# What a Helical Viral Protein Asks of a Nanobody

The target is a DNA binding protein from an unclassified Mementomorivirus, possibly one domain of it. The binder is a nanobody, a single antibody domain that grips mainly through three loops, CDR1, CDR2 and CDR3.

Target sequence: MYSPPTTSAPGTPLITRLARRYIGALAIMRTNPARASNRFDHIHREADKAGIDTDALLAEIKRLQEEKA

Starting binder sequence: QVQLVESGGGLVQAGGSLRLSCAASERTSRPYVMGWFRQAPGKEREFVAAIILALGITDYADSVKGRFTISRDNNKNTISLQMNSLKPEDTAVYYCAAGRKIYGLDRAENYDHWGQGTQVTVSS

Backbone model:
Amino acid sequence: MYSPPTTSAPGTPLITRLARRYIGALAIMRTNPARASNRFDHIHREADKAGIDTDALLAEIKRLQEEKA
Amino acid sequence: QVQLVESGGGLVQAGGSLRLSCAASERTSRPYVMGWFRQAPGKEREFVAAIILALGITDYADSVKGRFTISRDNNKNTISLQMNSLKPEDTAVYYCAAGRKIYGLDRAENYDHWGQGTQVTVSS
């Protein structure tokens, strides 16, 4: 079973940390859209530098969403 | 290549409702985001609403919040826009758009494919 991610923890995969940060940005999207947009930009750039493609990131975000539900 | 097929436009009285639909046909590259933009005569194309298909997460222009609802149906590559409490200023050609960037949903340059548009006319 894939463990729920925690940000900053040693051993947590980068993709999981990015997915968690993406979910956090979504939480403020409606109340602070400019800040959310900046967070999305940073996440995307970090994913690109690490070679994490959008399909992989999206799948990880969806996995985390489904664990919460 | 993604092909977008729009339907549901028409003429409606102010205060009325319309539902637009858009389907992405078979293609080599599945969209991650679909959305709606609109353009009135003499104006720039403006963002209306978008949805991240896999997540069900939506974004709306301030001018339509509370009145319009974007949704995806059982076919992940099909979206609808329910438009309630329509006003004459909602009159425009509505364009379906699809893309693979999962951020900046309100930016037209982030969308790779566009439909032909469907006319919505709201009379007083």

Both chains are numbered sequentially, so the nanobody numbers follow no antibody scheme. Every structure and every outcome below was computed, not measured in a laboratory.

Where does the starting model touch the target? On a largely helical surface. In CDR1, the binder's Arg30 forms a salt bridge with the target's Asp55, and Tyr32 hydrogen-bonds to that same aspartate while resting on Thr54 and Leu58. In CDR2, Ala54 and Leu55 meet Leu58, Leu55 also reaches Ile61, Lys62 and Gln65, and Ile57 covers Leu26. In CDR3, Arg100 pairs with Asp55, Ile102 sits against Tyr22 and Thr54, and Tyr103 lies on Phe40 and His44. This is the first template. Each variant is compared with the template of its moment.

## Threonine in place of Ile57

Would you expect threonine in place of Ile57, in CDR2, to loosen this binder's hold on the target? No, the prediction is that it tightens it. Isoleucine touches the target's Leu26, and the smaller, more polar threonine still does. Nearby, the binder's Leu55 loses its contact with Gln65. Nothing in these contacts accounts for the gain. The change is kept, and the template now carries Thr57.

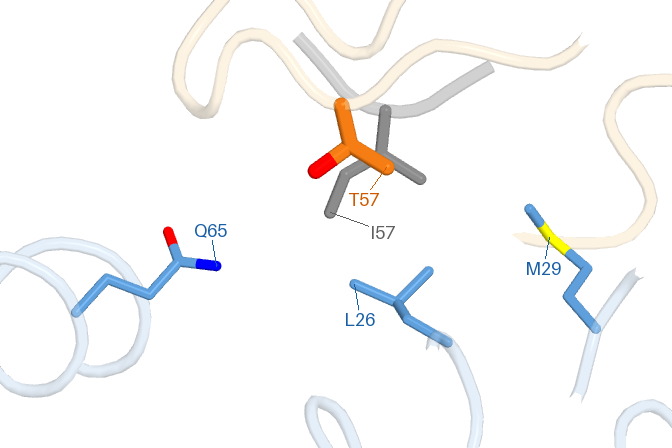
Threonine in place of Ile57, with the old side chain gray, the new one orange, and the target's Leu26, Met29 and Gln65 blue. Dashes in these pictures mark polar contacts in a single prediction; the text goes by what most predictions agree on, which may be fewer bonds.

## Methionine in place of Ala54

Is binding gained or reduced with methionine in place of Ala54, in CDR2? Reduced, according to the model. In the template, alanine only grazes the target's Lys62. Methionine reaches Tyr22, Leu57 and Leu58, yet the whole binder settles in a different pose. More greasy contact at one position need not pay if the rest of the interface has to move, which may be the case here. The template keeps Ala54.

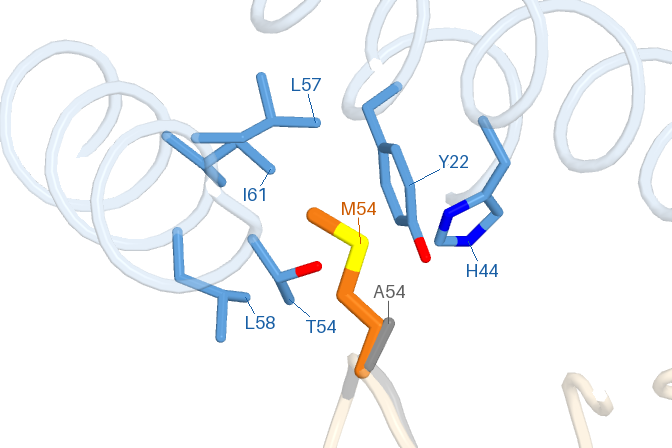
Methionine in place of Ala54, the old binder laid onto the new pose, with the target's Tyr22, His44, Thr54, Leu57, Leu58 and Ile61.

## Glutamate in place of Arg30

Explain what glutamate in place of the binder's Arg30, in CDR1, does to the binding of the binder. It is predicted to impair it. Arginine forms a salt bridge with the target's Asp55; glutamate makes no lasting contact with the target. The binder's Asp59 also lets go of Met29. The likely reason is charge: a negative side chain has no attraction to offer an aspartate. Arg30 stays.

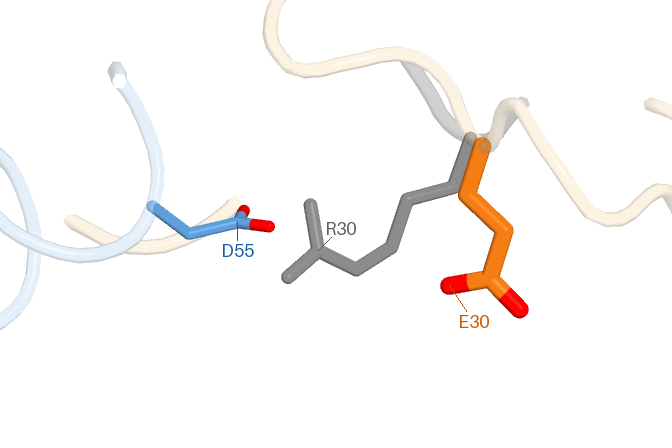
Glutamate in place of the binder's Arg30, with the target's Asp55.

## Serine in place of Tyr32

Would you expect serine in place of Tyr32, in CDR1, to loosen the hold? Yes, and by a large margin in the prediction. Tyrosine rests on the target's Thr54, Asp55 and Leu58 and hydrogen-bonds to Asp55. With serine, the model can no longer place the binder reliably, so there are no new contacts to read. Serine is probably too small to replace the surface that the aromatic ring covers. Tyr32 stays.

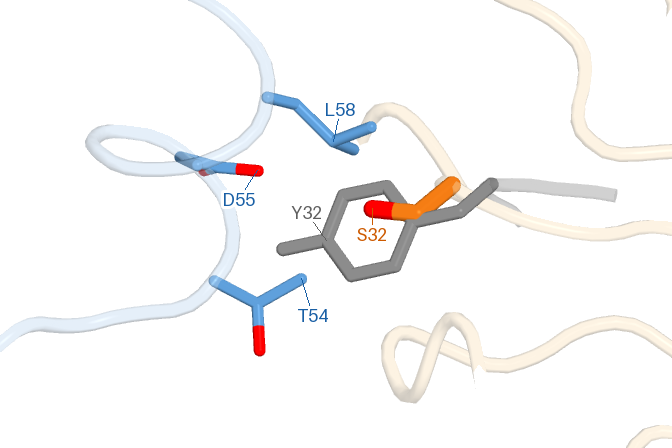
Serine in place of Tyr32, with the target's Thr54, Asp55 and Leu58.

## Glutamate in place of Asp106

Is binding gained or reduced with glutamate in place of Asp106, in CDR3? Reduced, and the predicted loss is large. Here is a puzzle: the charge is the same, the side chain is only slightly longer, and aspartate had no lasting contact with the target to lose. Even so, the variant's placement becomes unreliable. The contacts do not explain why. Asp106 stays.

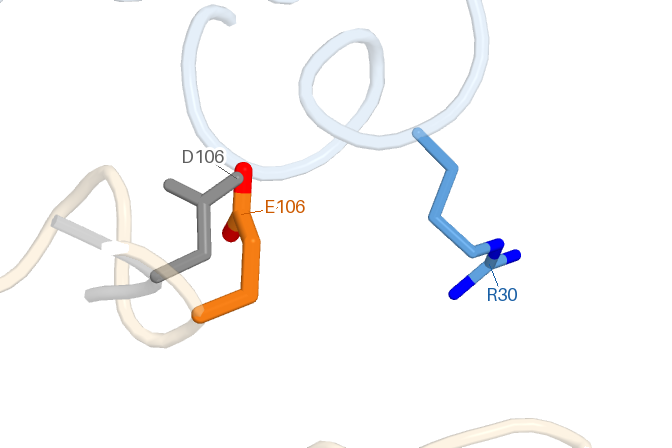
Glutamate in place of Asp106, with the target's Arg30.

## Methionine in place of Ala54, with asparagine in place of Lys101

Explain what two changes made together, methionine in place of Ala54 in CDR2 and asparagine in place of Lys101 in CDR3, do to the binding of the binder. They are predicted to enhance it greatly. Met54 now lies on the target's Leu58 and Ala59, where alanine had merely grazed Lys62. Asn101 just brushes His44, which lysine did not steadily touch. The binder's Tyr103 gains contact with Tyr22, Ile43 and Leu57.

Which change deserves the credit? Methionine alone was predicted to weaken binding, so it does not suffice by itself, but asparagine alone is untested. The pair is carried forward: the template now has Met54 and Asn101 alongside Thr57.

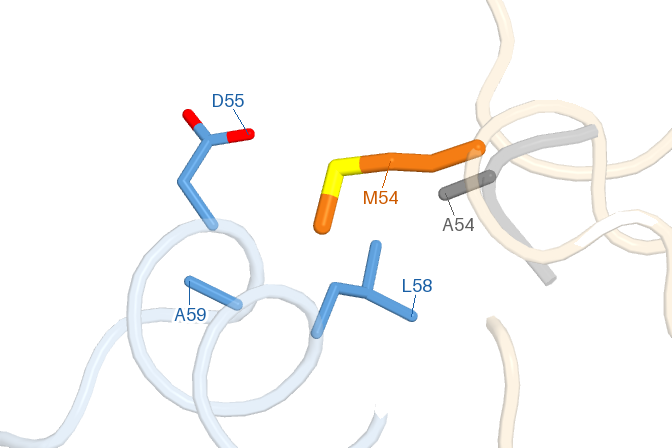
Methionine in place of Ala54, with the target's Asp55, Leu58 and Ala59.

## Threonine in place of Tyr103

Would you expect threonine in place of Tyr103, in CDR3, to loosen the hold? Yes, the modelled loss is large. Tyrosine touches five target residues: Tyr22, Phe40, Ile43, His44 and Leu57. With threonine, no dependable placement emerges. A small side chain without a ring probably cannot fill the space among those neighbors. Tyr103 stays.

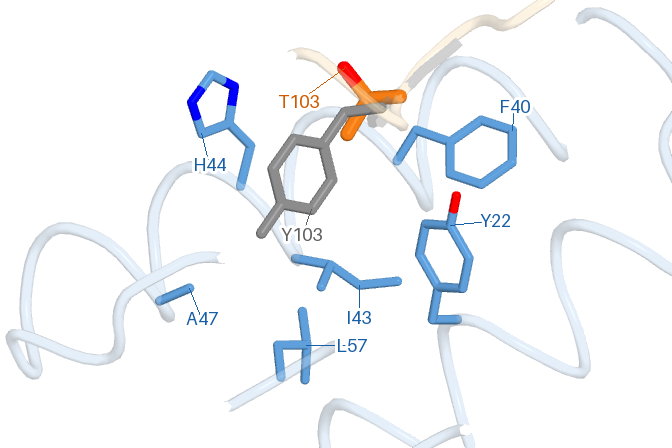
Threonine in place of Tyr103, laid onto the earlier design's pose, with the target's Tyr22, Phe40, Ile43, His44, Ala47 and Leu57.

## Histidine in place of Arg100

Is binding gained or reduced with histidine in place of Arg100, in CDR3? Reduced, again by a large predicted margin. In the starting model this arginine paired with the target's Asp55, but in the present template it only skims Thr54. Histidine leaves the binder without a trustworthy pose. So slight a contact does not explain so large a loss. Arg100 stays.

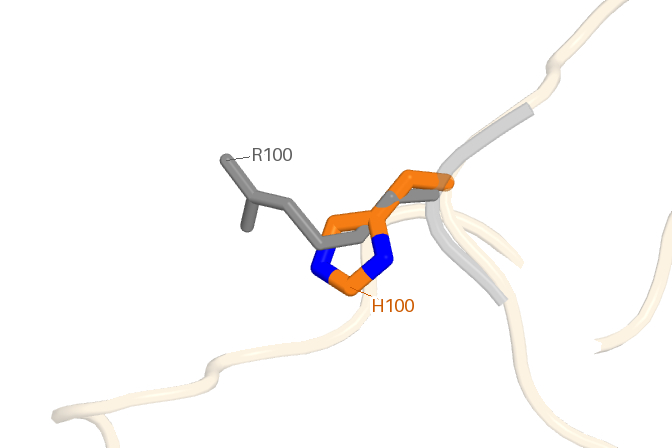
Histidine in place of Arg100, laid onto the earlier design's pose, with no target residue close enough to be drawn.

## Methionine in place of Tyr103

Explain what methionine in place of Tyr103 does to the binding of the binder. It is predicted to impair it severely. Methionine is large and greasy, and it keeps the contacts with the target's Tyr22, Phe40, Ile43 and His44, losing only Leu57. Bulk and grease are evidently not enough in the model; the missing aromatic ring may be what costs. Tyr103 stays.

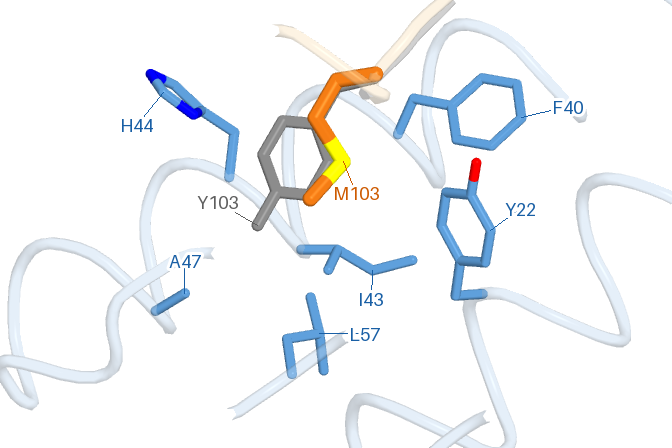
Methionine in place of Tyr103, with the target's Tyr22, Phe40, Ile43, His44, Ala47 and Leu57.

## Aspartate in place of Met54

Would you expect aspartate in place of Met54, in CDR2, to loosen the hold? No, it is predicted to tighten it. That may surprise you: the new side chain keeps contact with the target's Leu58, gives up Ala59, and puts a negative charge near Asp55, which is also negative. On contacts alone one might guess the opposite, and they offer no explanation. The change is kept, and the template now carries Asp54.

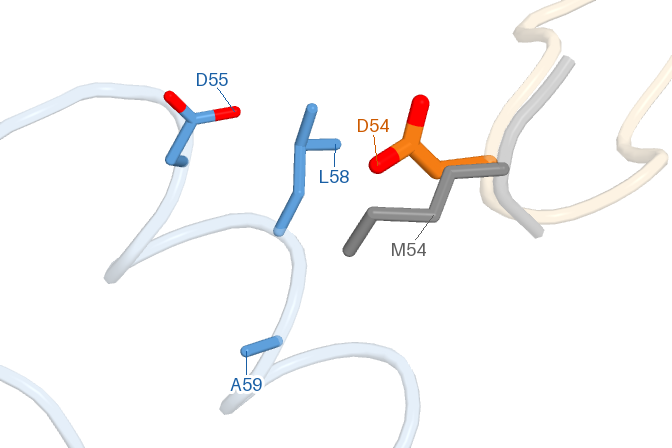
Aspartate in place of Met54, with the target's Asp55, Leu58 and Ala59.

## Tryptophan in place of Tyr103

Is binding gained or reduced with tryptophan in place of Tyr103? Reduced, in the model's estimate. Yet tryptophan is aromatic, touches all five target residues that tyrosine touches, and adds a hydrogen bond to His44. The contact list cannot account for the loss. Perhaps the larger ring system carries a cost of size that such a list does not show. Tyr103 stays.

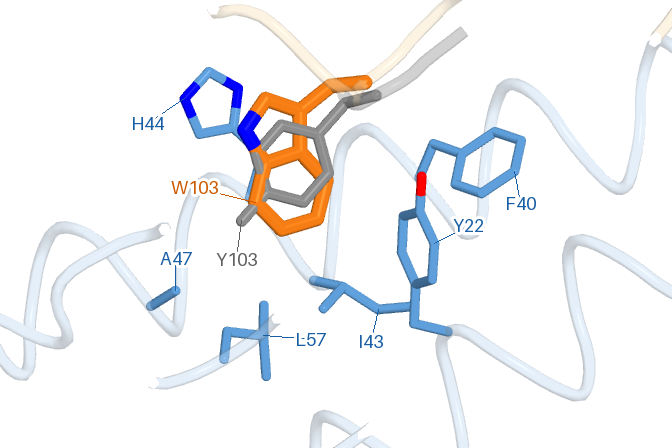
Tryptophan in place of Tyr103, with the target's Tyr22, Phe40, Ile43, His44, Ala47 and Leu57.

## Valine in place of Tyr32, with phenylalanine in place of Asp59

Explain what valine in place of Tyr32 in CDR1, together with phenylalanine in place of Asp59 in CDR2, does to the binding of the binder. The pair is predicted to impair it badly. Val32 still touches the target's Thr54 and Leu58 but loses Asp55 and its hydrogen bond. Phe59 touches Leu26 and Met29 but gives up aspartate's salt bridge with the target's Arg30. The binder's Arg100 does gain a salt bridge with Asp55. Losing two polar links probably outweighs that, though the two changes cannot be separated. Both original residues stay.

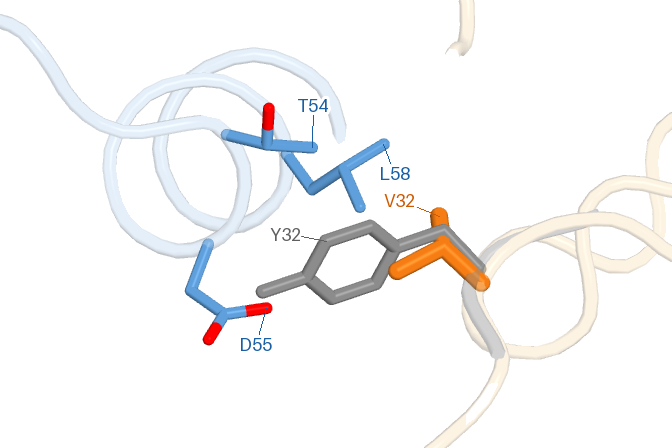
Valine in place of Tyr32, with the target's Thr54, Asp55 and Leu58.

## Asparagine in place of Asp54, with valine in place of Ile102

Would you expect asparagine in place of Asp54 in CDR2, together with valine in place of Ile102 in CDR3, to loosen the hold? Yes, the prediction is a weaker one. The contacts barely differ: Asn54 still meets the target's Leu58, and Val102 keeps its backbone hydrogen bond to Tyr22 and its touch on Tyr22, Thr54 and Leu58. What changes is a lost negative charge and a slightly smaller greasy side chain. Either could matter, and this variant cannot say which. The template keeps Asp54 and Ile102.

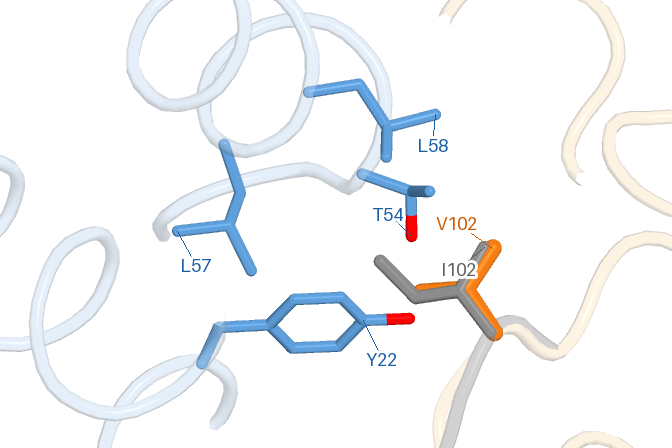
Valine in place of Ile102, with the target's Tyr22, Thr54, Leu57 and Leu58.

## Glycine in place of Arg30, with threonine in place of Arg107

Is binding gained or reduced with glycine in place of the binder's Arg30 in CDR1 and threonine in place of Arg107 in CDR3? Reduced, with a large predicted loss. Arg30 pairs with the target's Asp55, while Arg107 pairs with Asp41 and hydrogen-bonds to Ser37, both its side chain and its backbone. With both arginines gone, the model finds no pose it can trust. Removing two positive charges that face target acids is a plausible cause, but the shares are unknown. Both arginines stay.

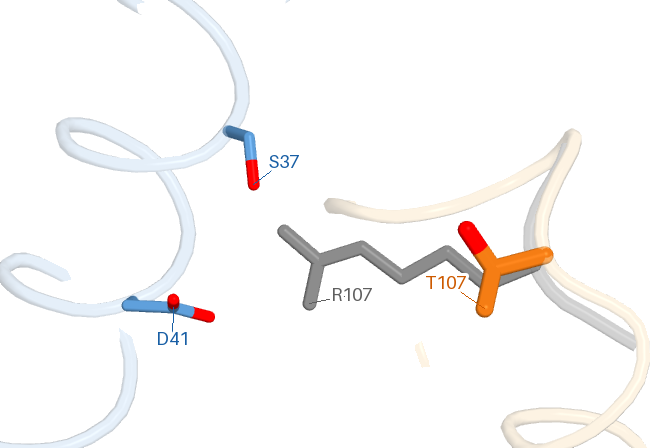
Threonine in place of Arg107, laid onto the earlier design's pose, with the target's Ser37 and Asp41.

## Tryptophan in place of Leu55

Explain what tryptophan in place of Leu55, in CDR2, does to the binding of the binder. It is predicted to impair it severely. Leucine nestles against the target's Leu58, Ile61 and Lys62. Tryptophan is greasy too, but much larger, and the binder's placement becomes uncertain. Size is the likely trouble. Leu55 stays.

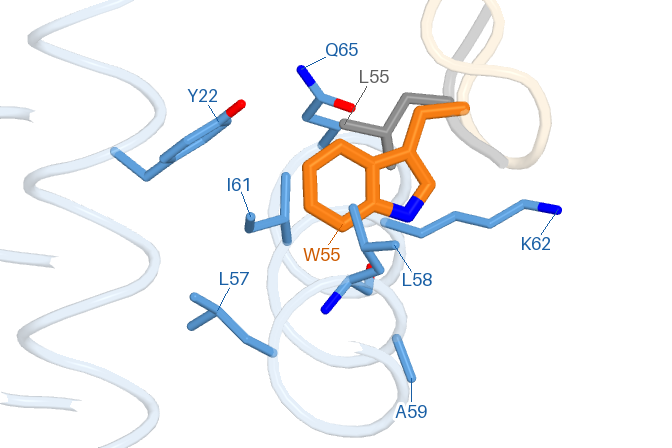
Tryptophan in place of Leu55, laid onto the earlier design's pose, with the target's Tyr22, Leu57, Leu58, Ala59, Ile61, Lys62 and Gln65.

## Aspartate in place of Arg30, with asparagine in place of Ile102

Would you expect aspartate in place of the binder's Arg30 in CDR1, together with asparagine in place of Ile102 in CDR3, to loosen the hold? Yes, greatly, by the prediction. The first change swaps the partner of the target's Asp55 for another negative charge. The second puts a polar side chain where isoleucine lies on Tyr22, Thr54 and Leu58. No reliable pose remains. Both changes plausibly hurt, but their effects are not separated. Arg30 and Ile102 stay.

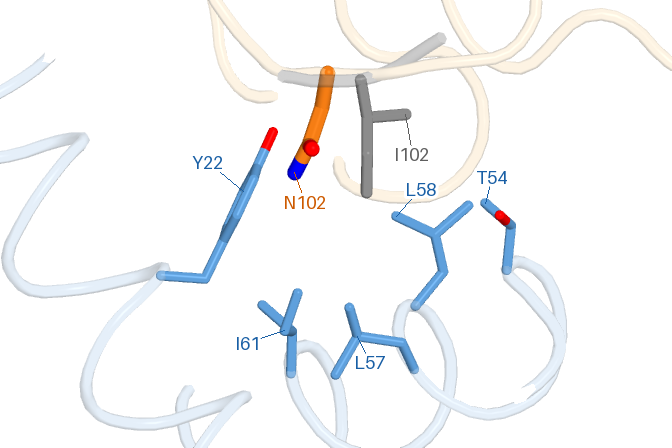
Asparagine in place of Ile102, laid onto the earlier design's pose, with the target's Tyr22, Thr54, Leu57, Leu58 and Ile61.

## The design that remains

The best design is the template with Asp54, Thr57 and Asn101. It is predicted to bind far more strongly than the start, and its modelled interface is confident. Whether it binds in reality is unknown.

Final binder sequence: QVQLVESGGGLVQAGGSLRLSCAASERTSRPYVMGWFRQAPGKEREFVAAIILDLGTTDYADSVKGRFTISRDNNKNTISLQMNSLKPEDTAVYYCAAGRNIYGLDRAENYDHWGQGTQVTVSS

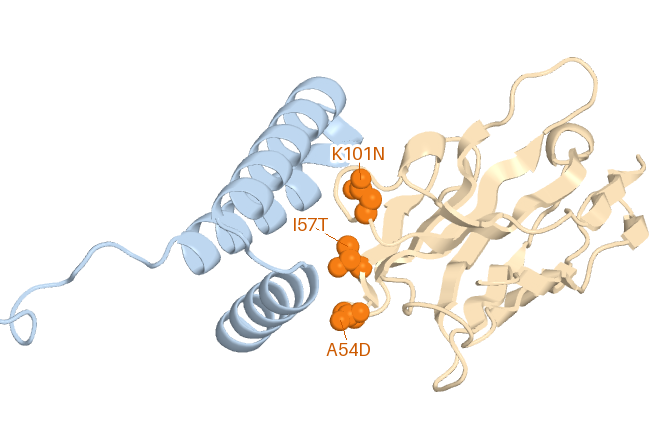
The whole final complex, target pale blue and binder pale orange, with the side chains that differ from the start as orange spheres.

## What this target wants from a binder

What, then, do the predictions favor? At the target's Asp55, a positive charge and an aromatic partner: keep the binder's Arg30 and Tyr32. Glutamate at position 30 is unfavorable by itself; glycine and aspartate there were seen only alongside other changes. Serine at position 32 fails alone, and valine fares badly in company.

Around the target's Tyr22, Phe40, Ile43, His44 and Leu57, the predictions favor tyrosine at position 103 specifically. Threonine, methionine and tryptophan all score a predicted loss, so neither grease nor an aromatic ring is sufficient.

At position 55, a mid-sized greasy side chain such as leucine suits Leu58, Ile61 and Lys62, and tryptophan is one to avoid. Isoleucine at 102 appears useful against Tyr22, Thr54 and Leu58, though it was changed only in pairs. The same caution covers Arg107, facing Asp41 and Ser37, and Asp59, facing the target's Arg30: keep the charges, on suggestive evidence.

Position 54 depends on its surroundings. Methionine was unfavorable alone and favorable beside Asn101, and aspartate then did better still. Threonine at 57 is favored over isoleucine. Finally, leave Arg100 and Asp106 alone: each single change tried there was predicted to be very costly, for reasons the contacts do not reveal.